Client: The target is the bacterial sulfur carrier protein ThiS: MSSPERITVDVNGRPVEVPPGAPVPDVLHAAGIPADRKGIAVALDGAVVPRSQWAETQVDPGAVLEVVTATQGG

The starting antibody Fv is: VH: EVQLVESGGGLVQPGGSLRLSCAASGFTISDYYMHWVRQAPGKGLEWVASIYAGSGDTYYADSVKGRFTISADTSKNTAYLQMNSLRAEDTAVYYCARNRSKSGGEHYMDYWGQGTLVTVSS VL: DIQMTQSPSSLSASVGDRVTITCRASQSIFFALAWYQQKPGKAPKLLIYSASKLQSGVPSRFSGSRSGTDFTLTISSLQPEDFATYYCQQGLSFDEIRLTFGQGTKVEIK

Structure prediction before any mutation:
Amino acid sequence: MSSPERITVDVNGRPVEVPPGAPVPDVLHAAGIPADRKGIAVALDGAVVPRSQWAETQVDPGAVLEVVTATQGG
Amino acid sequence: EVQLVESGGGLVQPGGSLRLSCAASGFTISDYYMHWVRQAPGKGLEWVASIYAGSGDTYYADSVKGRFTISADTSKNTAYLQMNSLRAEDTAVYYCARNRSKSGGEHYMDYWGQGTLVTVSS
Amino acid sequence: DIQMTQSPSSLSASVGDRVTITCRASQSIFFALAWYQQKPGKAPKLLIYSASKLQSGVPSRFSGSRSGTDFTLTISSLQPEDFATYYCQQGLSFDEIRLTFGQGTKVEIK
């Protein structure tokens, strides 16, 4: 049996499995975070990745992704 | 050498208008986010507006939205703040500042102008 | 908006003292925090960016640290030129830029 190679990345302290070379939007989806949602900021391995660069930014095995959303009033 | 020079401050009555300029040298403003930050006499710093001069994308604090317009003329390497419907609470020294990073993810102001005083008084 | 609660509002200290100023963010901002020094009649000067990185030309007695949403500026041995007002500023951009500063801390000579 041949399984697709998968890598583990950390998203907000939780392990998430994605295909090798997954871009940031795919990692967000795998973590249950809709990538088209407004008010999301992402840091990859201690560097903030602006939304304009998400689609071209790929994660490596063991990458650490931190995700925050802007707080709504109340 | 990076320099920012503000001008255009002065005394104006409530409801009046002023246009501030921020002339930049030593870098190309179209590559950077530029910010306006104000400080009322004896008070703290308050962010007012930002622009990415390359795209013209603009951002405003709620306290000024609809009254102030930030713009840039990349051919003159100059940012502007058009201030309309001025109120007494807009009295402040206005600083322009350059964003340290060219990316859009983090905003810290590594170079500041000297500031220009705007006084709104009857 | 992200609120930055800075404390104390003022303090008195002697040359040689260790000075600590704190800033708390109302939500996670990662490490996206700057510290500025401002002397009367002058523009602010960037001291620390990304919570703990020292801006070029800033003396090593200044340091920054982060614990969750709590940020600290430390001056390890206060010098006469360090009497100033200090501001923190959150710099995290989401879809829009909405920057906020702490209220400031005035450091005075005792």
């Amino acid at each position: 049996m041949s399984s697709p190679e998968r890598i583990t990345v950390d998203v907000n302290g939780r392990p998430v499995e994605v295909p090798p070379g997954a871009p940031v939007p795919d990692v967000l989806h795998a973590a249950g975070i809709p990538a088209d949602r407004k008010g999301i900021a992402v840091a990859l391995d201690g560097a903030v990745v602006p939304r304009s660069q998400w689609a071209e930014t790929q994660v490596d095995p063991g990458a650490v992704l931190e995700v925050v959303t802007a707080t709504q009033g109340g | 050498e990076v320099q920012l020079v503000e001008s255009g401050g002065g005394l104006v009555q409530p409801g009046g208008s002023l246009r501030l300029s921020c002339a930049a040298s030593g870098f190309t403003i179209s590559d950077y986010y530029m910010h306006w930050v104000r400080q009322a006499p004896g008070k703290g710093l308050e962010w007012v507006a930002s622009i990415y001069a390359g795209s013209g994308d603009t951002y405003y604090a709620d306290s000024v939205k609809g009254r102030f317009t930030i713009s840039a003329d990349t051919s003159k390497n100059t940012a502007y703040l058009q201030m309309n419907s001025l109120r007494a609470e807009d009295t402040a020294v206005y600083y322009c500042a350059r964003n340290r990073s060219k990316s859009g993810g983090e905003h810290y102001m590594d170079y500041w102008g000297q500031g220009t005083l705007v006084t709104v008084s009857s | 908006d992200i609120q930055m609660t800075q404390s104390p509002s003022s303090l008195s200290a002697s040359v040689g003292d260790r000075v600590t100023i704190t800033c708390r963010a109302s939500q996670s901002i990662f490490f996206a925090l700057a510290w500025y020094q401002q002397k009367p009649g002058k523009a602010p000067k960037l001291l620390i960016y990304s919570a703990s990185k020292l801006q070029s030309g800033v003396p090593s007695r200044f340091s920054g640290s982060r614990s969750g949403t709590d940020f600290t500026l430390t001056i390890s041995s206060l010098q006469p030129e360090d009497f100033a007002t200090y501001y923190c500023q959150q710099g995290l951009s989401f879809d829009e830029i909405r920057l906020t500063f702490g209220q400031g801390t005035k450091v005075e000579i005792k």

Consultant: All structures and binding effects here are computed estimates, and none has been tested by experiment.

Client: With each chain numbered sequentially, H: and L: marking the binder's heavy and light chains and target residues unprefixed, the first candidate has aspartate in place of H:Gly105 and leucine in place of L:Phe94. Is it predicted to bind more strongly?

Consultant: No, it is predicted to bind far more weakly, so the starting design remains the template, the best design so far. There, L:Phe94 lies across Gly39 to Ala41 and Val68 to Ala70, while H:Gly105 grazes Val48 and Pro50. The candidate cannot be placed reliably. Losing the broad ring may hurt, as may putting a charge beside nonpolar residues.

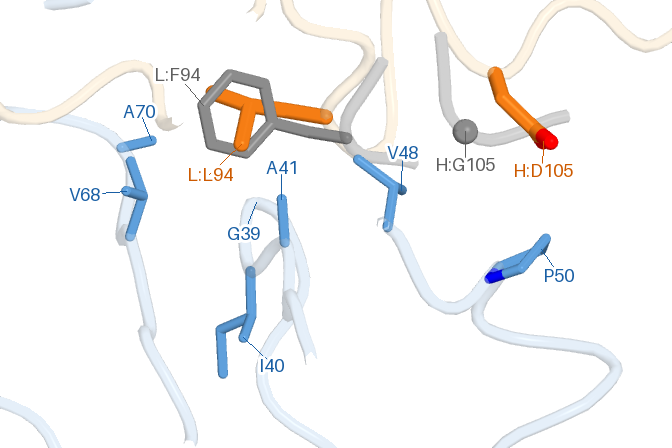
Leucine in place of L:Phe94 and aspartate in place of H:Gly105 near Ala41, Val48 and Val68, with old side chains gray, new ones orange and target residues blue. In every panel, a dashed line is a polar contact in that particular model; a bond that most other predictions lack is treated as absent in the text.

Client: With tyrosine in place of L:Ser93 and histidine in place of L:Phe94, is binding more or less avid?

Consultant: Less avid, by prediction. L:Tyr93 rests against Pro50, where serine only brushed Ala41. L:His94 gains a backbone hydrogen bond with Arg51 but keeps only Ala41 and Ala70 of the old patch, and L:Asp95 leaves Lys38. The more polar ring probably covers this surface less well.

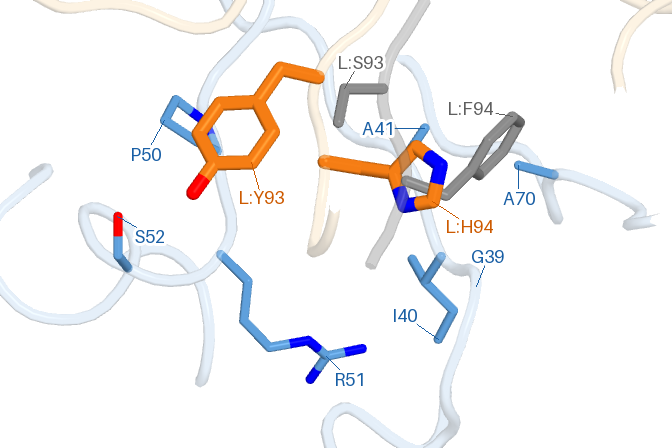
Histidine in place of L:Phe94 and tyrosine in place of L:Ser93, with Ala41, Pro50 and Arg51.

Client: How do you rate leucine in place of H:Gly105, with aspartate in place of both L:Ser28 and L:Ser93, for affinity?

Consultant: Strongly negative, the predictions say. The original residues lightly touch nonpolar spots: H:Gly105 at Val48 and Pro50, L:Ser28 at Val68, and L:Ser93 at Ala41. No dependable complex emerges, so crowding or buried charge is only a guess.

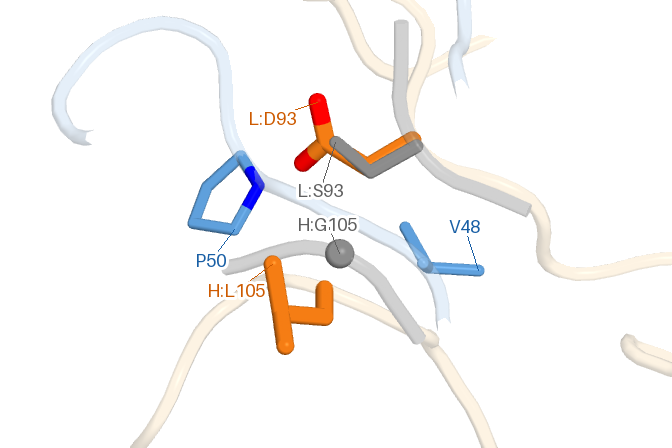
Leucine in place of H:Gly105 and aspartate in place of L:Ser93, with Val48 and Pro50.

Client: Is stronger binding predicted with arginine in place of H:Ser103, proline in place of L:Ser28 and valine in place of L:Phe94?

Consultant: No, weaker binding is expected. Both serines made little contact, whereas H:Arg103 hydrogen-bonds to Gln53 and L:Pro28 sits against Val68. However, L:Val94 reaches only Gly39 and Ala41, and the lost aromatic coverage plausibly outweighs those gains.

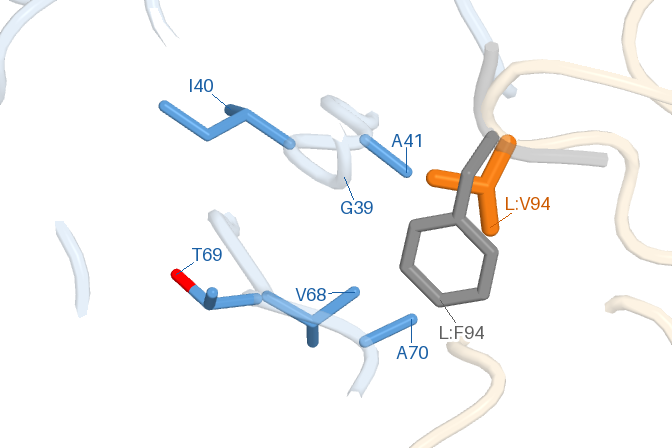
Valine in place of L:Phe94, with Gly39, Ala41, Val68 and Ala70.

Client: With alanine in place of L:Gln27 and tryptophan in place of L:Ser28, does it bind more or less avidly?

Consultant: Less avidly, as modeled. L:Trp28 makes fuller contact with Val68 than serine did. But glutamine hydrogen-bonded to the backbone of Thr69 and Thr71 and to the Thr71 side chain, while alanine makes no lasting contact. Those bonds seem worth more than the added packing.

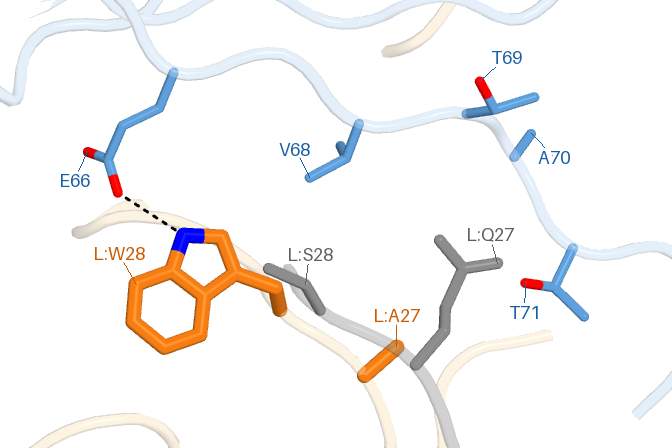
Alanine in place of L:Gln27 and tryptophan in place of L:Ser28, with Val68, Thr69 and Thr71.

Client: Rate alanine in place of L:Ser28, leucine in place of L:Phe30 and arginine in place of L:Phe31: positive, negative or null?

Consultant: Positive for predicted affinity, and this becomes the template. L:Ala28 settles onto Val68, and L:Leu30 keeps the ring's contacts with Ala41 to Ala43, Glu66 and Val68, giving up Val67. L:Arg31 merely skims Gly46, where phenylalanine covered Ala43 and Gly46 to Val48. Meanwhile the framework residue L:Arg66 gains a salt bridge with the target's Glu66. That pairing may repay the lost packing, though no single replacement can take the credit.

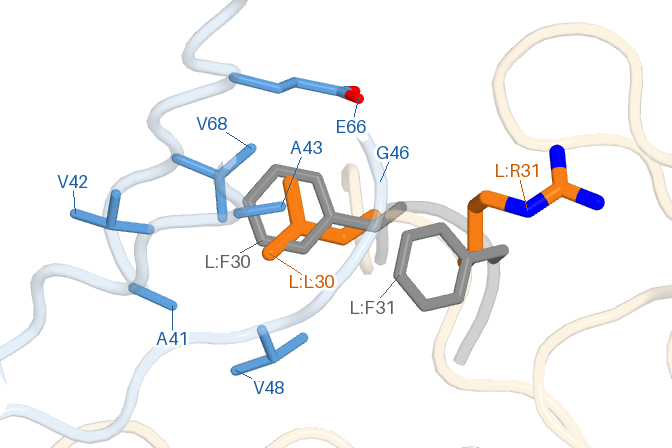
Leucine in place of L:Phe30 and arginine in place of L:Phe31, with Ala43, Gly46, Glu66 and Val68.

Client: Is a candidate with isoleucine in place of L:Gln27 and phenylalanine in place of L:Leu30 predicted to bind more strongly?

Consultant: No, it is predicted to bind more weakly. The restored ring adds Val48 and Val67, but the bridge from L:Arg66 to Glu66 disappears. Isoleucine also forfeits the hydrogen bonds to Thr71 and hardly reaches Val68 and Ala70. Either polar loss could be responsible.

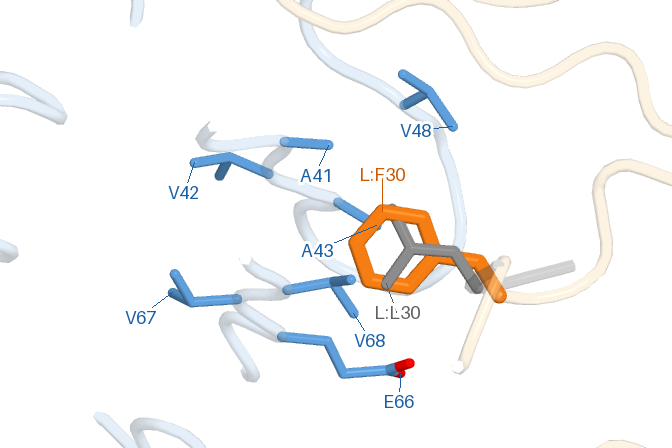
Phenylalanine in place of L:Leu30, with Ala41, Val48, Glu66 and Val67.

Client: What about tyrosine in place of H:Gly104, serine in place of L:Gln27 and tryptophan in place of L:Asp95: more avid or less?

Consultant: Far less avid, by prediction. In the template, L:Asp95 lies against Lys38, hydrogen-bonds to the Gly39 backbone and forms a salt bridge with Arg51. L:Gln27 holds Thr71, and H:Gly104 grazes Pro50. The candidate's own contacts are too uncertain to read, but tryptophan cannot supply that salt bridge.

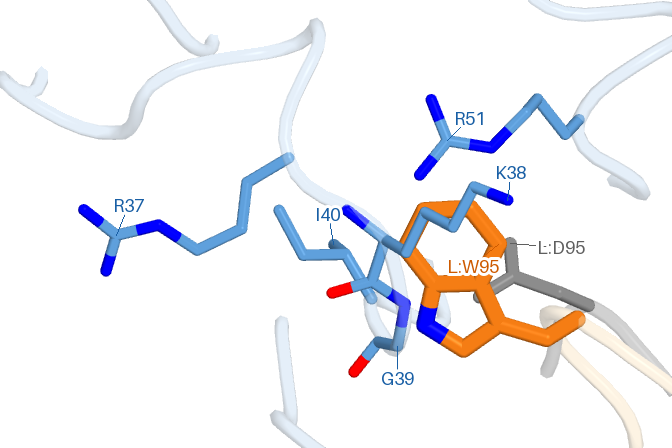
Tryptophan in place of L:Asp95, overlaid on the template's pose, with Lys38, Gly39 and Arg51.

Client: How would you rate asparagine in place of H:Ser103, alanine in place of H:Gly105 and glutamate in place of L:Asp95?

Consultant: Most likely null for computed affinity, so the template stays. Glutamate preserves the charge and all of aspartate's contacts. H:Asn103 now leans on Pro50, and H:Ala105 on Val48 and Pro50, but H:Glu106 loses its hydrogen bond to the Val48 backbone. These changes may cancel.

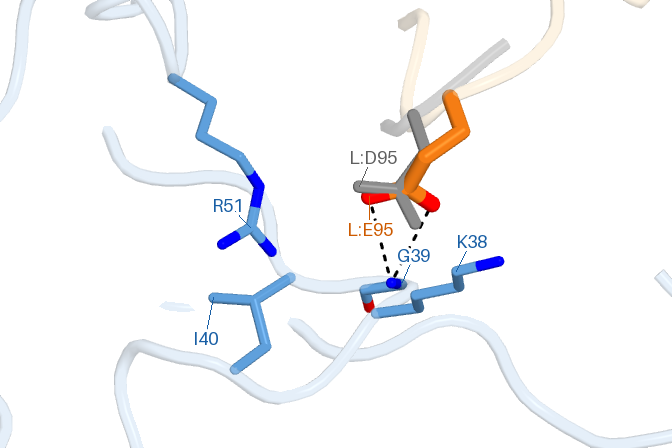
Glutamate in place of L:Asp95, with Lys38, Gly39 and Arg51.

Client: Do isoleucine in place of L:Leu92 and threonine in place of L:Ser93 strengthen predicted binding?

Consultant: No, it appears comparable in the model, and neither is kept. L:Ile92 retains Ala41 but lets go of Val48, while L:Thr93, much like serine, only brushes the target. This edge of the loop seems to tolerate conservative changes.

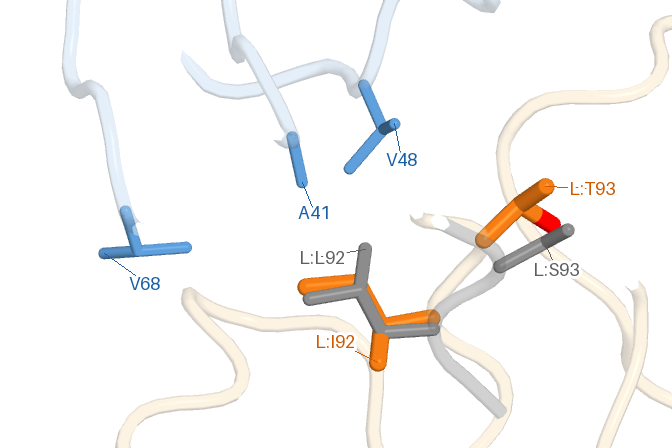
Isoleucine in place of L:Leu92 and threonine in place of L:Ser93, with Ala41, Val48 and Val68.

Client: With valine in place of H:Glu106 and tyrosine in place of L:Asp95, is binding more or less avid?

Consultant: Less avid, the modeling suggests. H:Val106 still touches Val48 but lacks the hydrogen bond to its backbone. L:Tyr95 keeps Lys38 while losing both the Gly39 bond and the Arg51 bridge. Packing alone apparently cannot stand in for what the carboxylates provide.

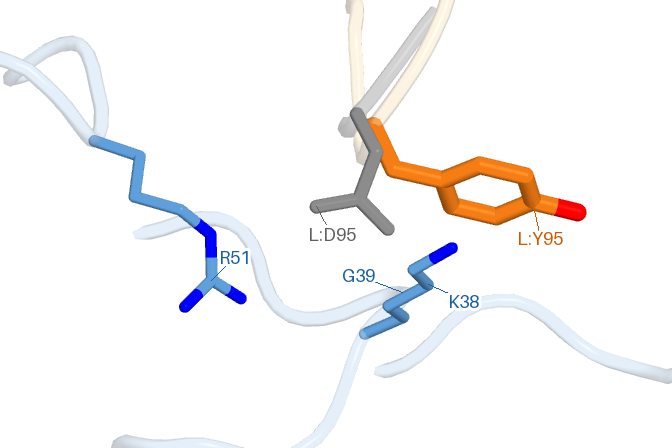
Tyrosine in place of L:Asp95, with Lys38, Gly39 and Arg51.

Client: Rate leucine in place of H:Glu106, proline in place of L:Ala28 and leucine in place of L:Phe94.

Consultant: Strongly negative for expected affinity. L:Pro28 stays on Val68, and H:Leu106 stays on Val48 without the hydrogen bond. L:Leu94 loses Ile40, Val68 and Thr69. Unchanged residues suffer too: L:Gln27 loses the Thr71 backbone, L:Leu92 loses Val48, and L:Asp95 loses Arg51. The phenylalanine may help seat its neighbors, though this candidate does not isolate it.

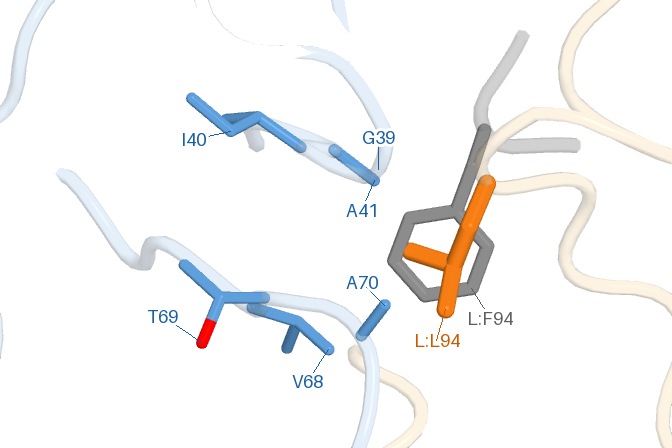
Leucine in place of L:Phe94, with Gly39, Ile40, Ala41 and Val68.

Client: Is stronger binding predicted with glutamate in place of H:Asp31 and aspartate in place of H:Asn99?

Consultant: Yes, it is predicted to bind more strongly, and both replacements enter the template. Neither position makes lasting contact with the target before or after, so the contacts do not explain the gain. Added negative charge or altered loop shape might act indirectly.

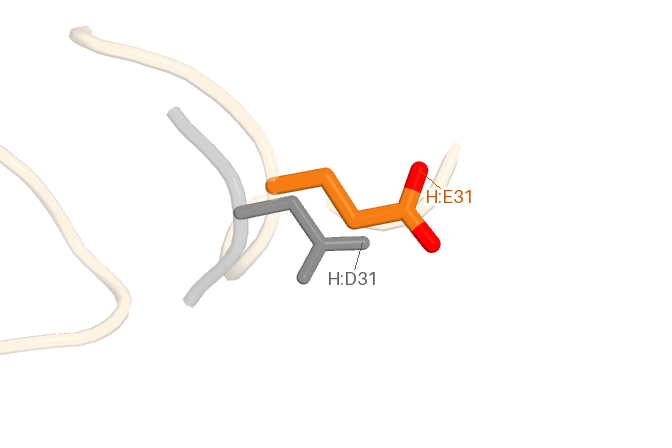
Glutamate in place of H:Asp31, with no target residue near enough to show.

Client: With tyrosine in place of L:Arg31 and glutamine in place of L:Asp95, does it bind more or less avidly?

Consultant: Far less avidly, as computed. L:Tyr31 adds Ala43 to arginine's contact with Gly46, and L:Leu30 reaches Val48. Yet L:Gln95 retains only Lys38, dropping Gly39 and Arg51. Since the similarly sized glutamate kept both, the charge probably matters.

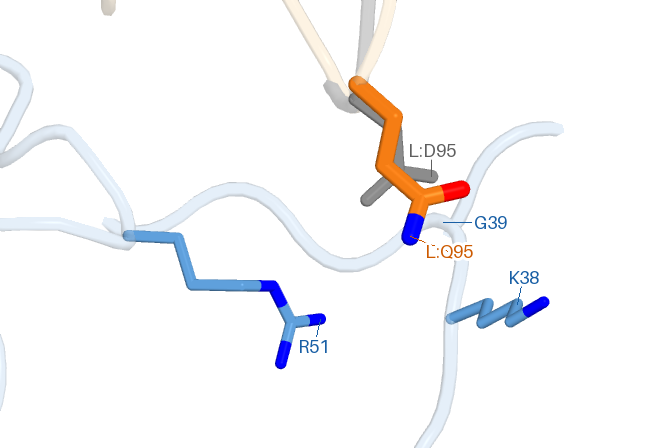
Glutamine in place of L:Asp95, with Lys38, Gly39 and Arg51.

Client: Is arginine in place of both H:Ser103 and H:Glu106 positive, negative or null?

Consultant: Strongly negative for modeled affinity. H:Arg103 skims Pro50 and Gln53, just as serine did. H:Arg106 touches Val48 without the backbone hydrogen bond, and although L:Leu30 gains Val48, L:Asp95 loses its salt bridge. Extra positive charge may be unwelcome on a face bearing Lys38 and Arg51.

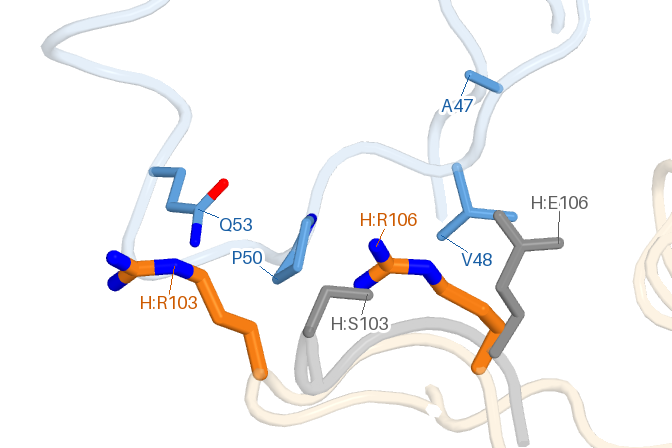
Arginine in place of both H:Glu106 and H:Ser103, with Val48, Pro50 and Gln53.

Client: Is a candidate with aspartate in place of H:Ser103 and glutamate in place of L:Asp95 predicted to bind more strongly?

Consultant: No, predicted binding is comparable, and the template stands. L:Glu95 again reproduces aspartate's interactions, and H:Asp103 remains at the fringe of Pro50 and Gln53. Simply adding negative charge does not seem sufficient.

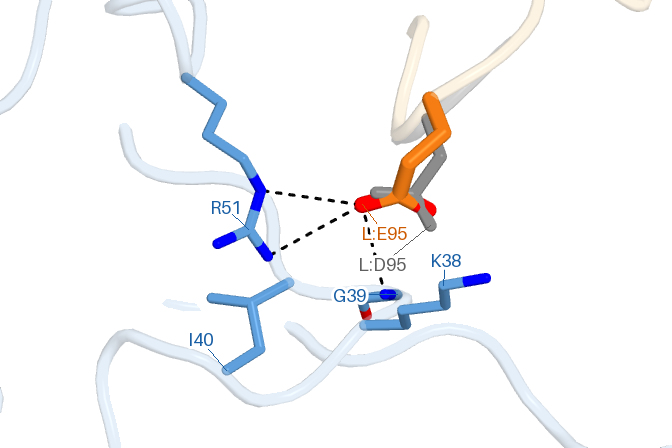
Glutamate in place of L:Asp95, beside Lys38, Gly39, Ile40 and Arg51.

Client: With valine in place of H:Ser103 and asparagine in place of H:Tyr108, is binding more or less avid?

Consultant: More avid, by prediction, and both are kept. H:Val103 nestles against Pro50 and Gln53, which serine scarcely reached, while neither H:Tyr108 nor H:Asn108 steadily touches the target. L:Leu30 gains Val48, though H:Glu106 loses its hydrogen bond there. A compact nonpolar side chain plausibly suits the proline ring, but an indirect contribution from H:Asn108 remains possible.

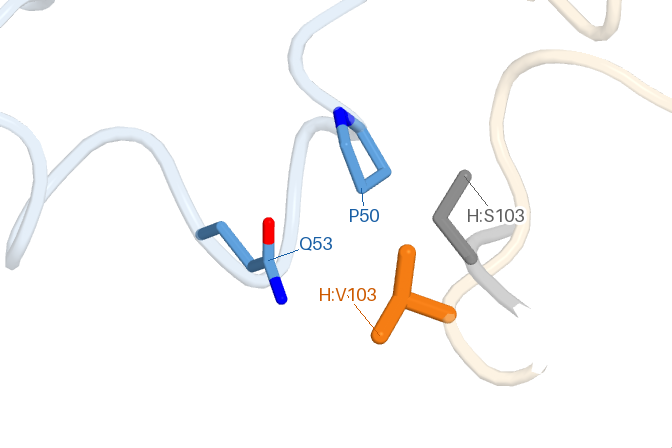
Valine in place of H:Ser103, with Pro50 and Gln53.

Client: Which design is best overall?

Consultant: That candidate, which is predicted to bind far more strongly than the start. It carries L:Ala28, L:Leu30, L:Arg31, H:Glu31, H:Asp99, H:Val103 and H:Asn108: VH: EVQLVESGGGLVQPGGSLRLSCAASGFTISEYYMHWVRQAPGKGLEWVASIYAGSGDTYYADSVKGRFTISADTSKNTAYLQMNSLRAEDTAVYYCARDRSKVGGEHNMDYWGQGTLVTVSS VL: DIQMTQSPSSLSASVGDRVTITCRASQAILRALAWYQQKPGKAPKLLIYSASKLQSGVPSRFSGSRSGTDFTLTISSLQPEDFATYYCQQGLSFDEIRLTFGQGTKVEIK

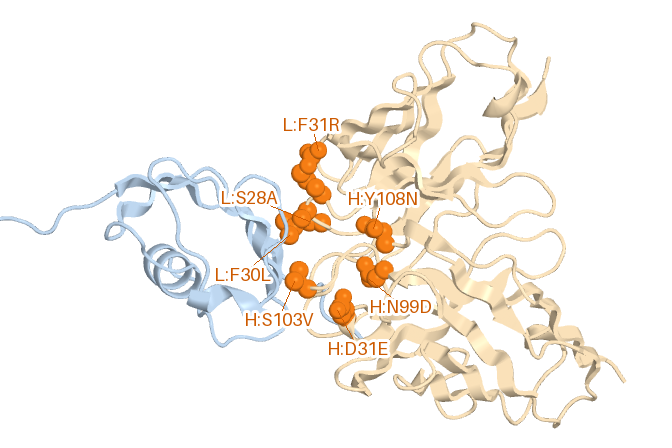
The whole final complex, with the target pale blue, the binder pale orange and side chains that differ from the start as orange spheres.

Client: What does this target want from a binder?

Consultant: The predictions favor nonpolar cover over the strand surface around Ala41 and Val68, mostly from the light chain. That means a broad aromatic ring at L:Phe94, aliphatic side chains at L:Leu30 and L:Leu92, and a small one at L:Ala28. Around this core they favor polar anchors: aspartate or glutamate at L:95 for Arg51 and Gly39, L:Gln27 for Thr71, and L:Arg66 for the target's Glu66. On the heavy chain, the favored design sets H:Val103 against Pro50 and Gln53 and keeps H:Glu106 on Val48, although its hydrogen bond appears dispensable.

The predictions argue against removing the charge at L:95, putting a smaller or more polar residue at L:94, or adding arginines to the heavy-chain contact loop. Every candidate replacing L:Gln27 or H:Glu106 also fares worse. Because the replacements come in groups, these preferences are inferences, but extra packing repeatedly fails to rescue predicted binding once a light-chain polar anchor is lost.